Interviewer: A glutamate on a strand of the target, a blue (type 1) copper domain-containing protein from Acidimicrobiales, faces the CDR2 loop of a nanobody binder.

The target is: MALASILALGAVGCSDDDGAVDLSKCKSVAPVDGVTELTITGKNMAFDEECFQIEPGAVEITFVNDDSGVTHNLHVTGPGEVNEATPLERGVVTHVLEVDLVEPGTYKYICDPHPKTMKGNLVVGEVPA

The starting nanobody is: EVQLVESGGGLVEAGGSLRLSCVASGLTSGLRPMAWFRQVPGQEREFVSHISRGGITTYYADSVKGRFTISRDNAKNAMYLQMNELKPDDTAVYYCAAFSRFSGEIDRPSSYAFWGQGTQVTVSS

Predicted complex (target, then binder):
Amino acid sequence: MALASILALGAVGCSDDDGAVDLSKCKSVAPVDGVTELTITGKNMAFDEECFQIEPGAVEITFVNDDSGVTHNLHVTGPGEVNEATPLERGVVTHVLEVDLVEPGTYKYICDPHPKTMKGNLVVGEVPA
Amino acid sequence: EVQLVESGGGLVEAGGSLRLSCVASGLTSGLRPMAWFRQVPGQEREFVSHISRGGITTYYADSVKGRFTISRDNAKNAMYLQMNELKPDDTAVYYCAAFSRFSGEIDRPSSYAFWGQGTQVTVSS
């Protein structure tokens, strides 16, 4: 579990471990006027981004379900009892989700019907060494 | 008390341009995503364009894409719609709207909690 076995490698291994975040895959996004804006697209039963690295604060997520006729949502959970989701909707639809991610830590996002193939992380604050 | 006030509408010949403005006051909980909708009498309000709270991300209805540009100036609590290459089919009352505090589809009127009174745009010929 404690991915200590991979710390020395610094590389992505086989990863069915929810506690391990491959930071090399994370897109860094800076806030503008105090708000971090993210876009996450679901297409072909996958999210286009699987990790973001962001600062604590207000976050506006635009979720695009680009799978015509397929039901997707975006469900964000994590520190500070964050538990916010867009409705289950058939694509194509664009939905905005506003969340406050003020507590540092790793937040997760999934598509509720497809949690194994559609998942990702929002790493908030500095990454532990 | 939240108020949104549109201005800049008018009569213009086909192919012309107009710039709409929307000034917001009373939004005590901070910036919100905003949008333009338009309505022809007897029809439902039609989505025109959406802009994120920071102004970075924009979306447009297919019928206006490439001709209209949404922008905002958060220091002035203002949103704008530059409308170029106007067509008679663009004739409508244009409304600005501010998003609710939670989530919603960007192209649904029900996602927006505050609305202006509207400004008439008429494209002749």

How do they meet?

Designer: That glutamate is Glu37, numbering each chain sequentially rather than by an antibody scheme. CDR2 hydrogen-bonds to it, while CDR3 pairs with the target's backbone at Thr94 and Val96. Every structure here, and every gain, loss or tie, is computed rather than measured.

Interviewer: The binder's Tyr59, in CDR2, rests on target Thr62 and Thr94. Is Tyr59Ser predicted to bind more strongly?

Designer: No, it appears comparable, so the starting design stays. Serine makes no lasting contact, suggesting that tyrosine contributes little overall.

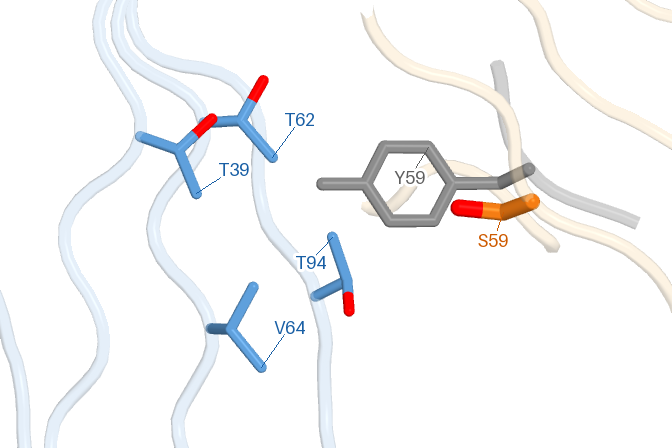
Tyr59Ser, with the old side chain gray, the new one orange, and target Thr62, Val64 and Thr94 blue. Throughout, dashed lines are the polar contacts of just the one model drawn; the discussion ignores those that don't recur across predictions.

Interviewer: Thr57 in CDR2 has no steady partner. Does Thr57Pro gain or lose affinity?

Designer: It loses a great deal of predicted affinity, and no reliable pose emerges. Proline removes a backbone NH and restricts the chain, which may distort the loop.

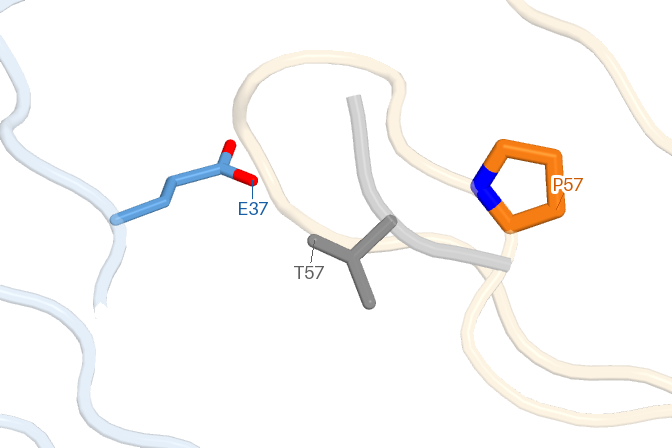
Thr57Pro laid onto the earlier pose, beside target Glu37.

Interviewer: Back to the binder's tyrosine on target Thr62 and Thr94: is Tyr59Phe a help, a hindrance or neither?

Designer: A predicted help, making this the best design so far. The ring keeps both contacts and adds target Val64, although binder Glu105 leaves target His95. Dropping the hydroxyl probably suits this partly nonpolar patch.

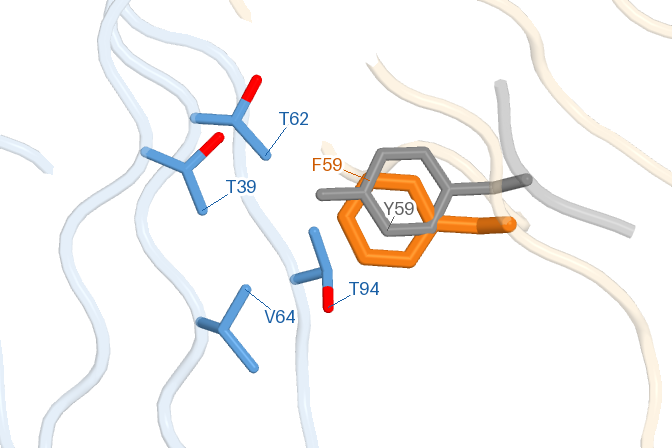
Tyr59Phe with target Thr62, Val64 and Thr94.

Interviewer: We carry Phe59 forward. Ser52 in CDR2 hydrogen-bonds to target Glu37. Say whether Ser52Lys raises binding.

Designer: It doesn't; predicted binding drops sharply, with no convincing placement. A positive charge looks attractive beside glutamate, but lysine may simply be too long.

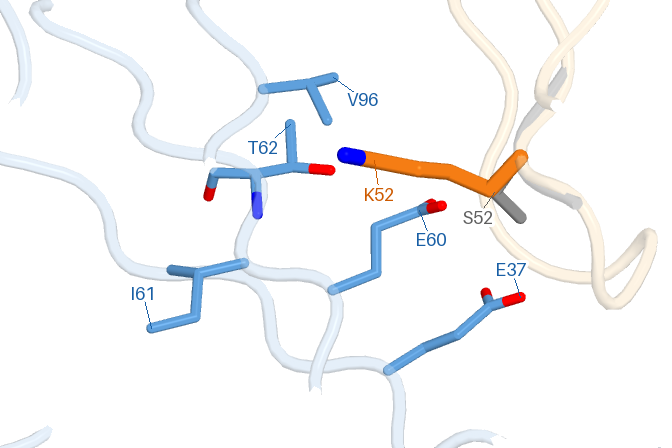
Ser52Lys laid onto the earlier pose, with target Glu37, Glu60 and Val96.

Interviewer: Ser52Leu replaces that same partner of target Glu37. Is it predicted to bind more strongly?

Designer: No, more weakly. Leucine lies against target Glu37 and Val96, and binder Arg53 and Thr57 gain polar contacts. However, binder Leu31 and Phe59 lose target Asp33 and Val64, respectively. The bulk seems to shift the interface.

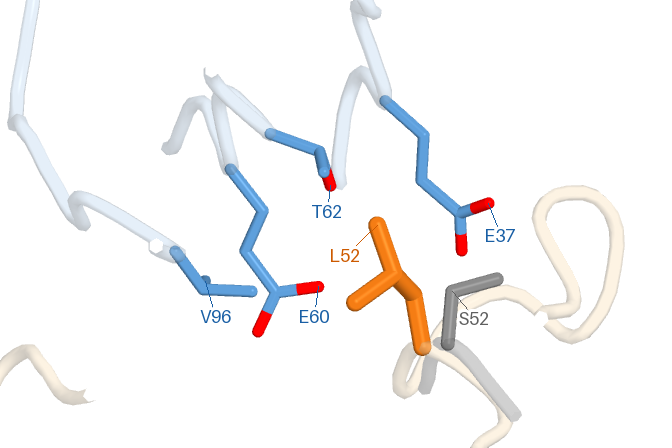
Ser52Leu with target Glu37, Glu60 and Val96.

Interviewer: His50 in CDR2 only grazes target Val96. Tell me whether His50Ala gains or loses affinity.

Designer: It loses affinity in the prediction. Alanine has no steady contact, and despite gains elsewhere, binder Phe59 leaves target Val64 and binder Gly104 loses its bond to target His95. Histidine may help position its neighbours.

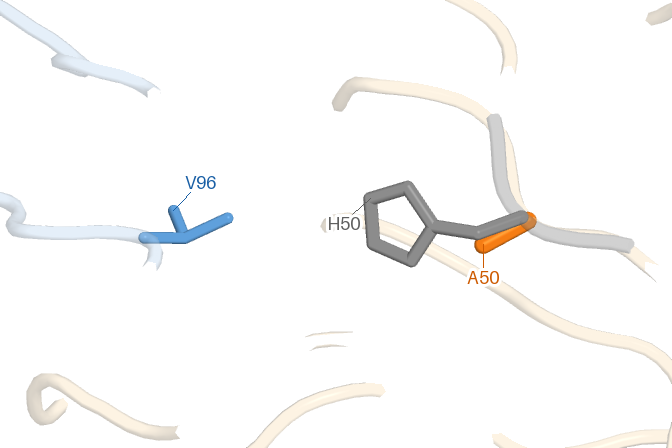
His50Ala with target Val96.

Interviewer: Gly54 in CDR2 bonds to target Glu37 through its backbone. What is your verdict on Gly54Asp?

Designer: A hindrance to modelled binding. Aspartate keeps that bond and touches target Val32, but puts negative charge beside Glu37. That glutamate gains a salt bridge to binder Arg53 and loses its bond to binder Ser52. Repulsion plausibly outweighs the gains.

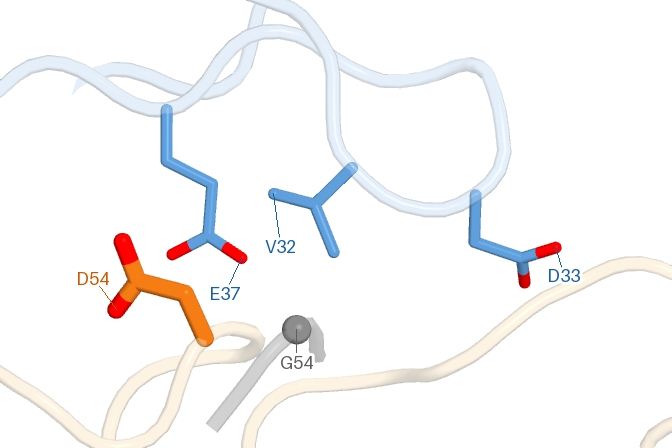
Gly54Asp with target Val32, Asp33 and Glu37.

Interviewer: Does Ser52Arg, replacing the serine bonded to target Glu37, raise binding?

Designer: It doesn't; computed binding falls steeply, and the pose is uncertain. As with lysine, crowding probably overrides any charge attraction.

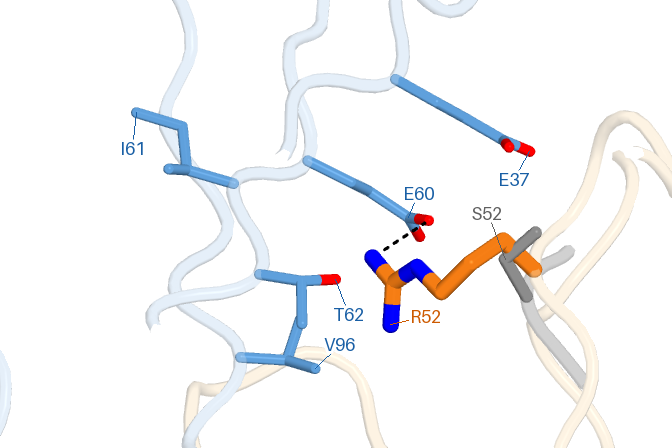
Ser52Arg with target Glu37, Glu60 and Val96.

Interviewer: Ser52Gly also removes the hydroxyl that bonds to target Glu37. Is it predicted to bind more strongly?

Designer: Yes, much more strongly, and it becomes the best design so far. Glycine only brushes target Glu37 and Glu60. But the backbones of binder Gly55 and Ile56 now bond to Glu37, and that of binder Arg53 to Glu60. Removing the side chain apparently lets the loop settle around Glu37, whose carboxylate is a good acceptor for backbone NH groups.

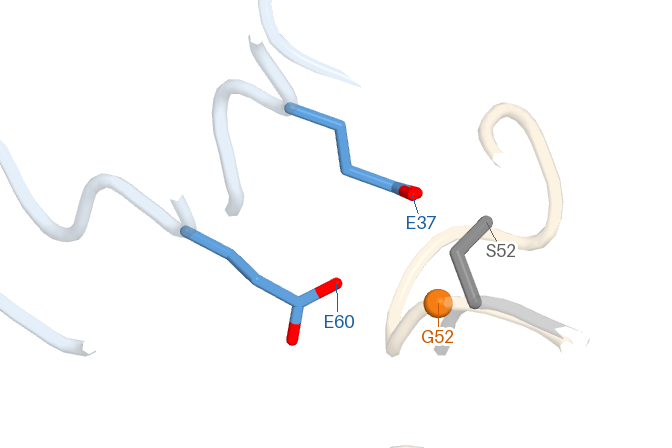
Ser52Gly with target Glu37 and Glu60.

Interviewer: We now carry Gly52 and Phe59. Glu105 in CDR3 touches target Val93 and the like-charged Glu89. Does Glu105Asn gain or lose affinity?

Designer: Neither; predicted affinity is about the same, so glutamate stays. Asparagine removes the like charge and hydrogen-bonds to target Glu89 and His95. The contacts don't explain why that brings no gain.

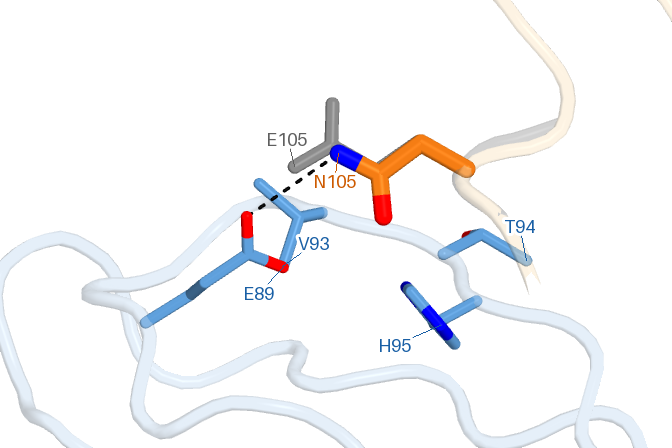
Glu105Asn with target Glu89, Val93 and His95.

Interviewer: The backbone of Gly104 in CDR3 bonds to target His95 and Val96. Is Gly104Arg a help, a hindrance or neither?

Designer: A large predicted hindrance. Arginine keeps the Val96 bond and reaches target Glu84, Ala85, Pro87 and Leu97, forming a salt bridge with the glutamate. Binder Arg108 also bridges to target Glu89. Yet binder Ile106 loses its backbone pairing with target Thr94, which may matter more.

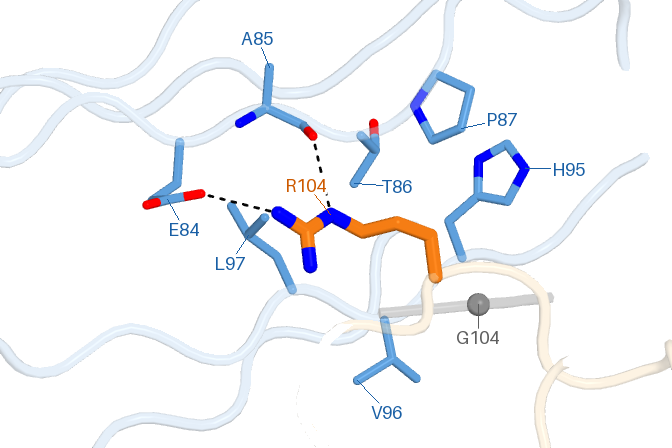
Gly104Arg with target Glu84, Ala85, Pro87 and Val96.

Interviewer: Binder Gly52 makes only light contact with target Glu37 and Glu60. Say whether Gly52Glu raises binding.

Designer: It doesn't; expected binding is far lower, with no dependable pose. The swap probably forces both bulk and negative charge between two acidic residues.

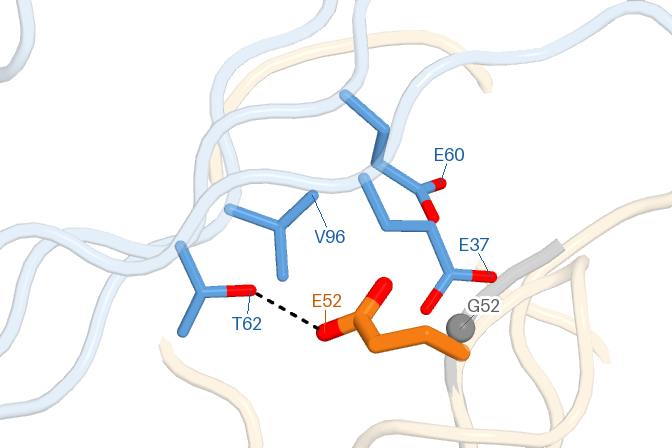
Gly52Glu with target Glu37, Glu60 and Thr62.

Interviewer: Gly55 in CDR2 has a backbone bond to target Glu37. Is Gly55Asp predicted to bind more strongly?

Designer: No, far more weakly. The bond disappears, and neighbouring binder Ile56 loses its hold on target Glu37 and Val32. Charge repulsion or the loss of glycine's flexibility could be responsible.

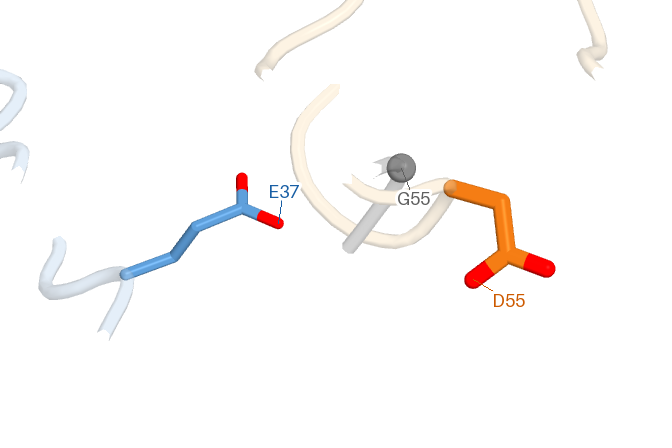
Gly55Asp with target Glu37.

Interviewer: Take binder Gly104 again, with its backbone bonds to target His95 and Val96. Does Gly104Tyr gain or lose affinity?

Designer: It gains predicted affinity and becomes the best design so far. Tyrosine keeps the Val96 bond and trades the His95 bond for packing against target Thr86, Pro87 and His95. Binder Ser103 leaves target Leu97, while binder Arg108 bridges to target Glu89. That bridge also forms with Gly104Arg, so the likelier advantage is a ring that covers this surface without disturbing the backbone pairing.

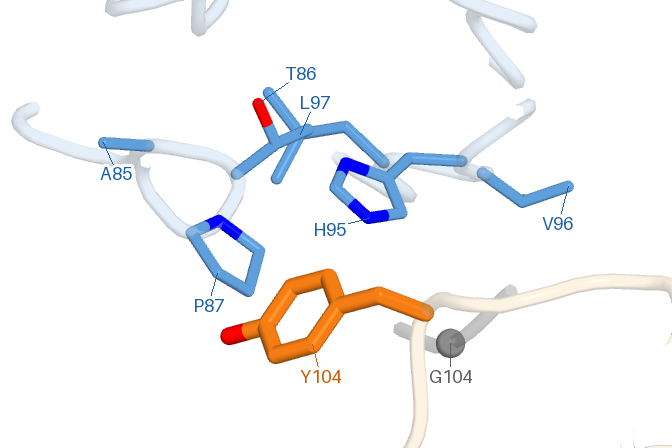
Gly104Tyr with target Thr86, Pro87, His95 and Val96.

Interviewer: Tyr104 joins Gly52 and Phe59. What is your verdict on Gly54Tyr, where the binder's backbone bonds to target Glu37?

Designer: A severe hindrance in the prediction, leaving no trustworthy pose. Since aspartate also does worse here, the turn may need glycine's small size or unusual backbone angles.

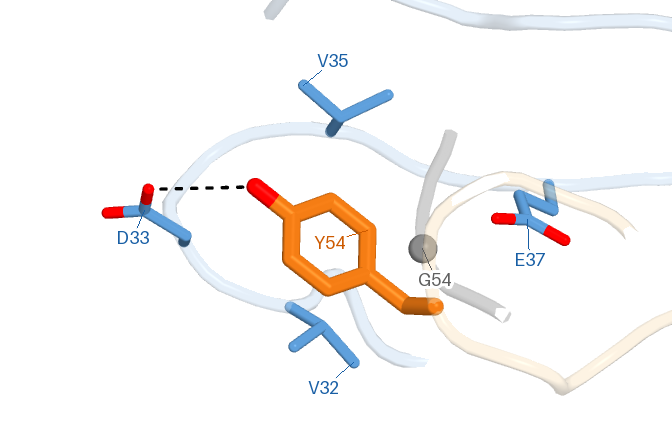
Gly54Tyr with target Val32, Asp33, Val35 and Glu37.

Interviewer: Gly52Ser restores the original residue where glycine skims target Glu37 and Glu60. Does it raise binding?

Designer: It doesn't; it greatly lowers predicted binding. Serine regains its bond to Glu37, while Asn74 in the binder's framework loses one to target Asp33. Those changes hardly explain the size of the drop, though it fits a loop that prefers no side chain here.

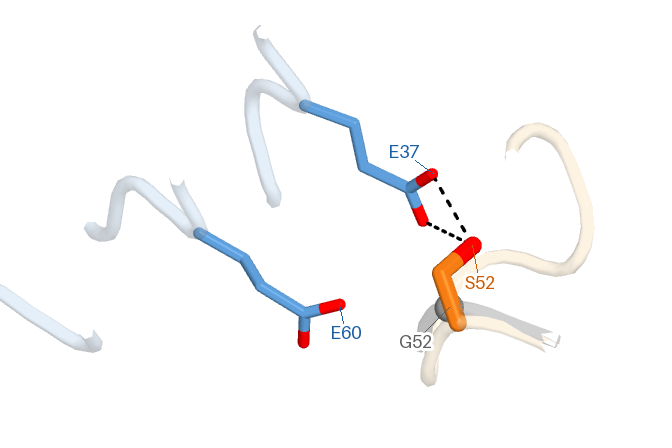
Gly52Ser with target Glu37 and Glu60.

Interviewer: Binder Tyr104 lies on target Thr86, Pro87 and His95 and pairs with Val96. Is Tyr104Gln predicted to bind more strongly?

Designer: No, much more weakly. Glutamine keeps the Val96 pairing, touches Pro87 and bonds to the backbone of target Ala85. But binder Ile106 loses its pairing with target Thr94, just as with arginine. Perhaps flexible polar side chains reaching for Ala85 pull CDR3 out of line.

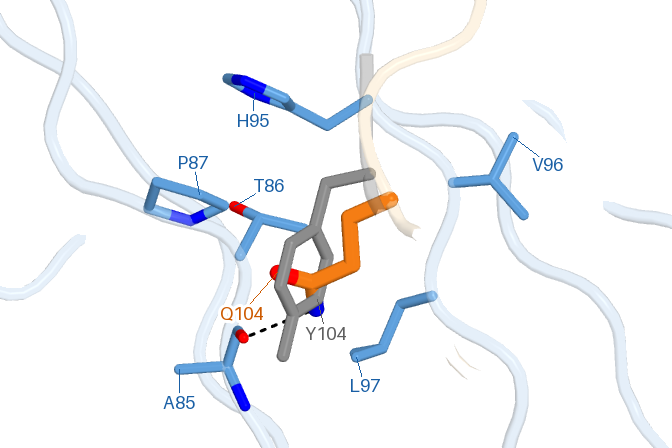
Tyr104Gln with target Ala85, Pro87 and Val96.

Interviewer: Which design is best overall?

Designer: The one carrying Ser52Gly, Tyr59Phe and Gly104Tyr. It is predicted to bind far better than the start, with a confidently modelled interface.

Its sequence is: EVQLVESGGGLVEAGGSLRLSCVASGLTSGLRPMAWFRQVPGQEREFVSHIGRGGITTFYADSVKGRFTISRDNAKNAMYLQMNELKPDDTAVYYCAAFSRFSYEIDRPSSYAFWGQGTQVTVSS

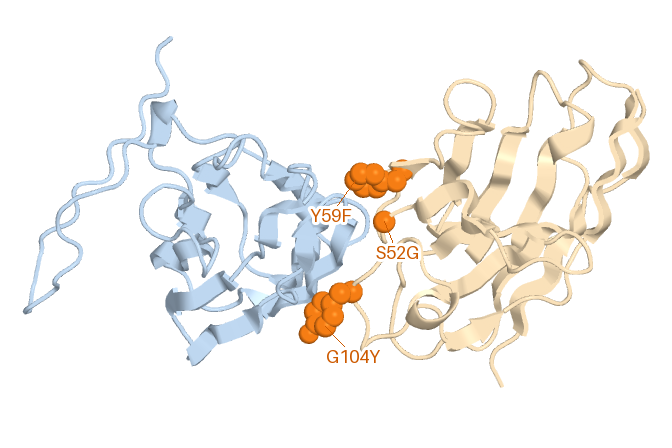
The whole final complex, with the target pale blue, the binder pale orange and the side chains that differ from the start as orange spheres.

Interviewer: What does this target want from a binder?

Designer: The predictions favor two anchors built largely from the binder's backbone. In CDR2, residues 54 through 57 hydrogen-bond to target Glu37, while binder Arg53 forms salt bridges with target Glu60 and Glu98. In CDR3, residues 104 and 106 pair with target Val96 and Thr94.

Around those anchors, they favor glycine at binder positions 52, 54 and 55, phenylalanine at 59, tyrosine at 104, and keeping histidine at 50. Position 105 accepts either glutamate or asparagine.

They disfavor every side chain tried at binder position 52, acidic residues beside target Glu37, a bulky ring at binder position 54, proline at 57, and arginine or glutamine at 104. Added salt bridges appear to be a poor trade when the backbone pairing is lost.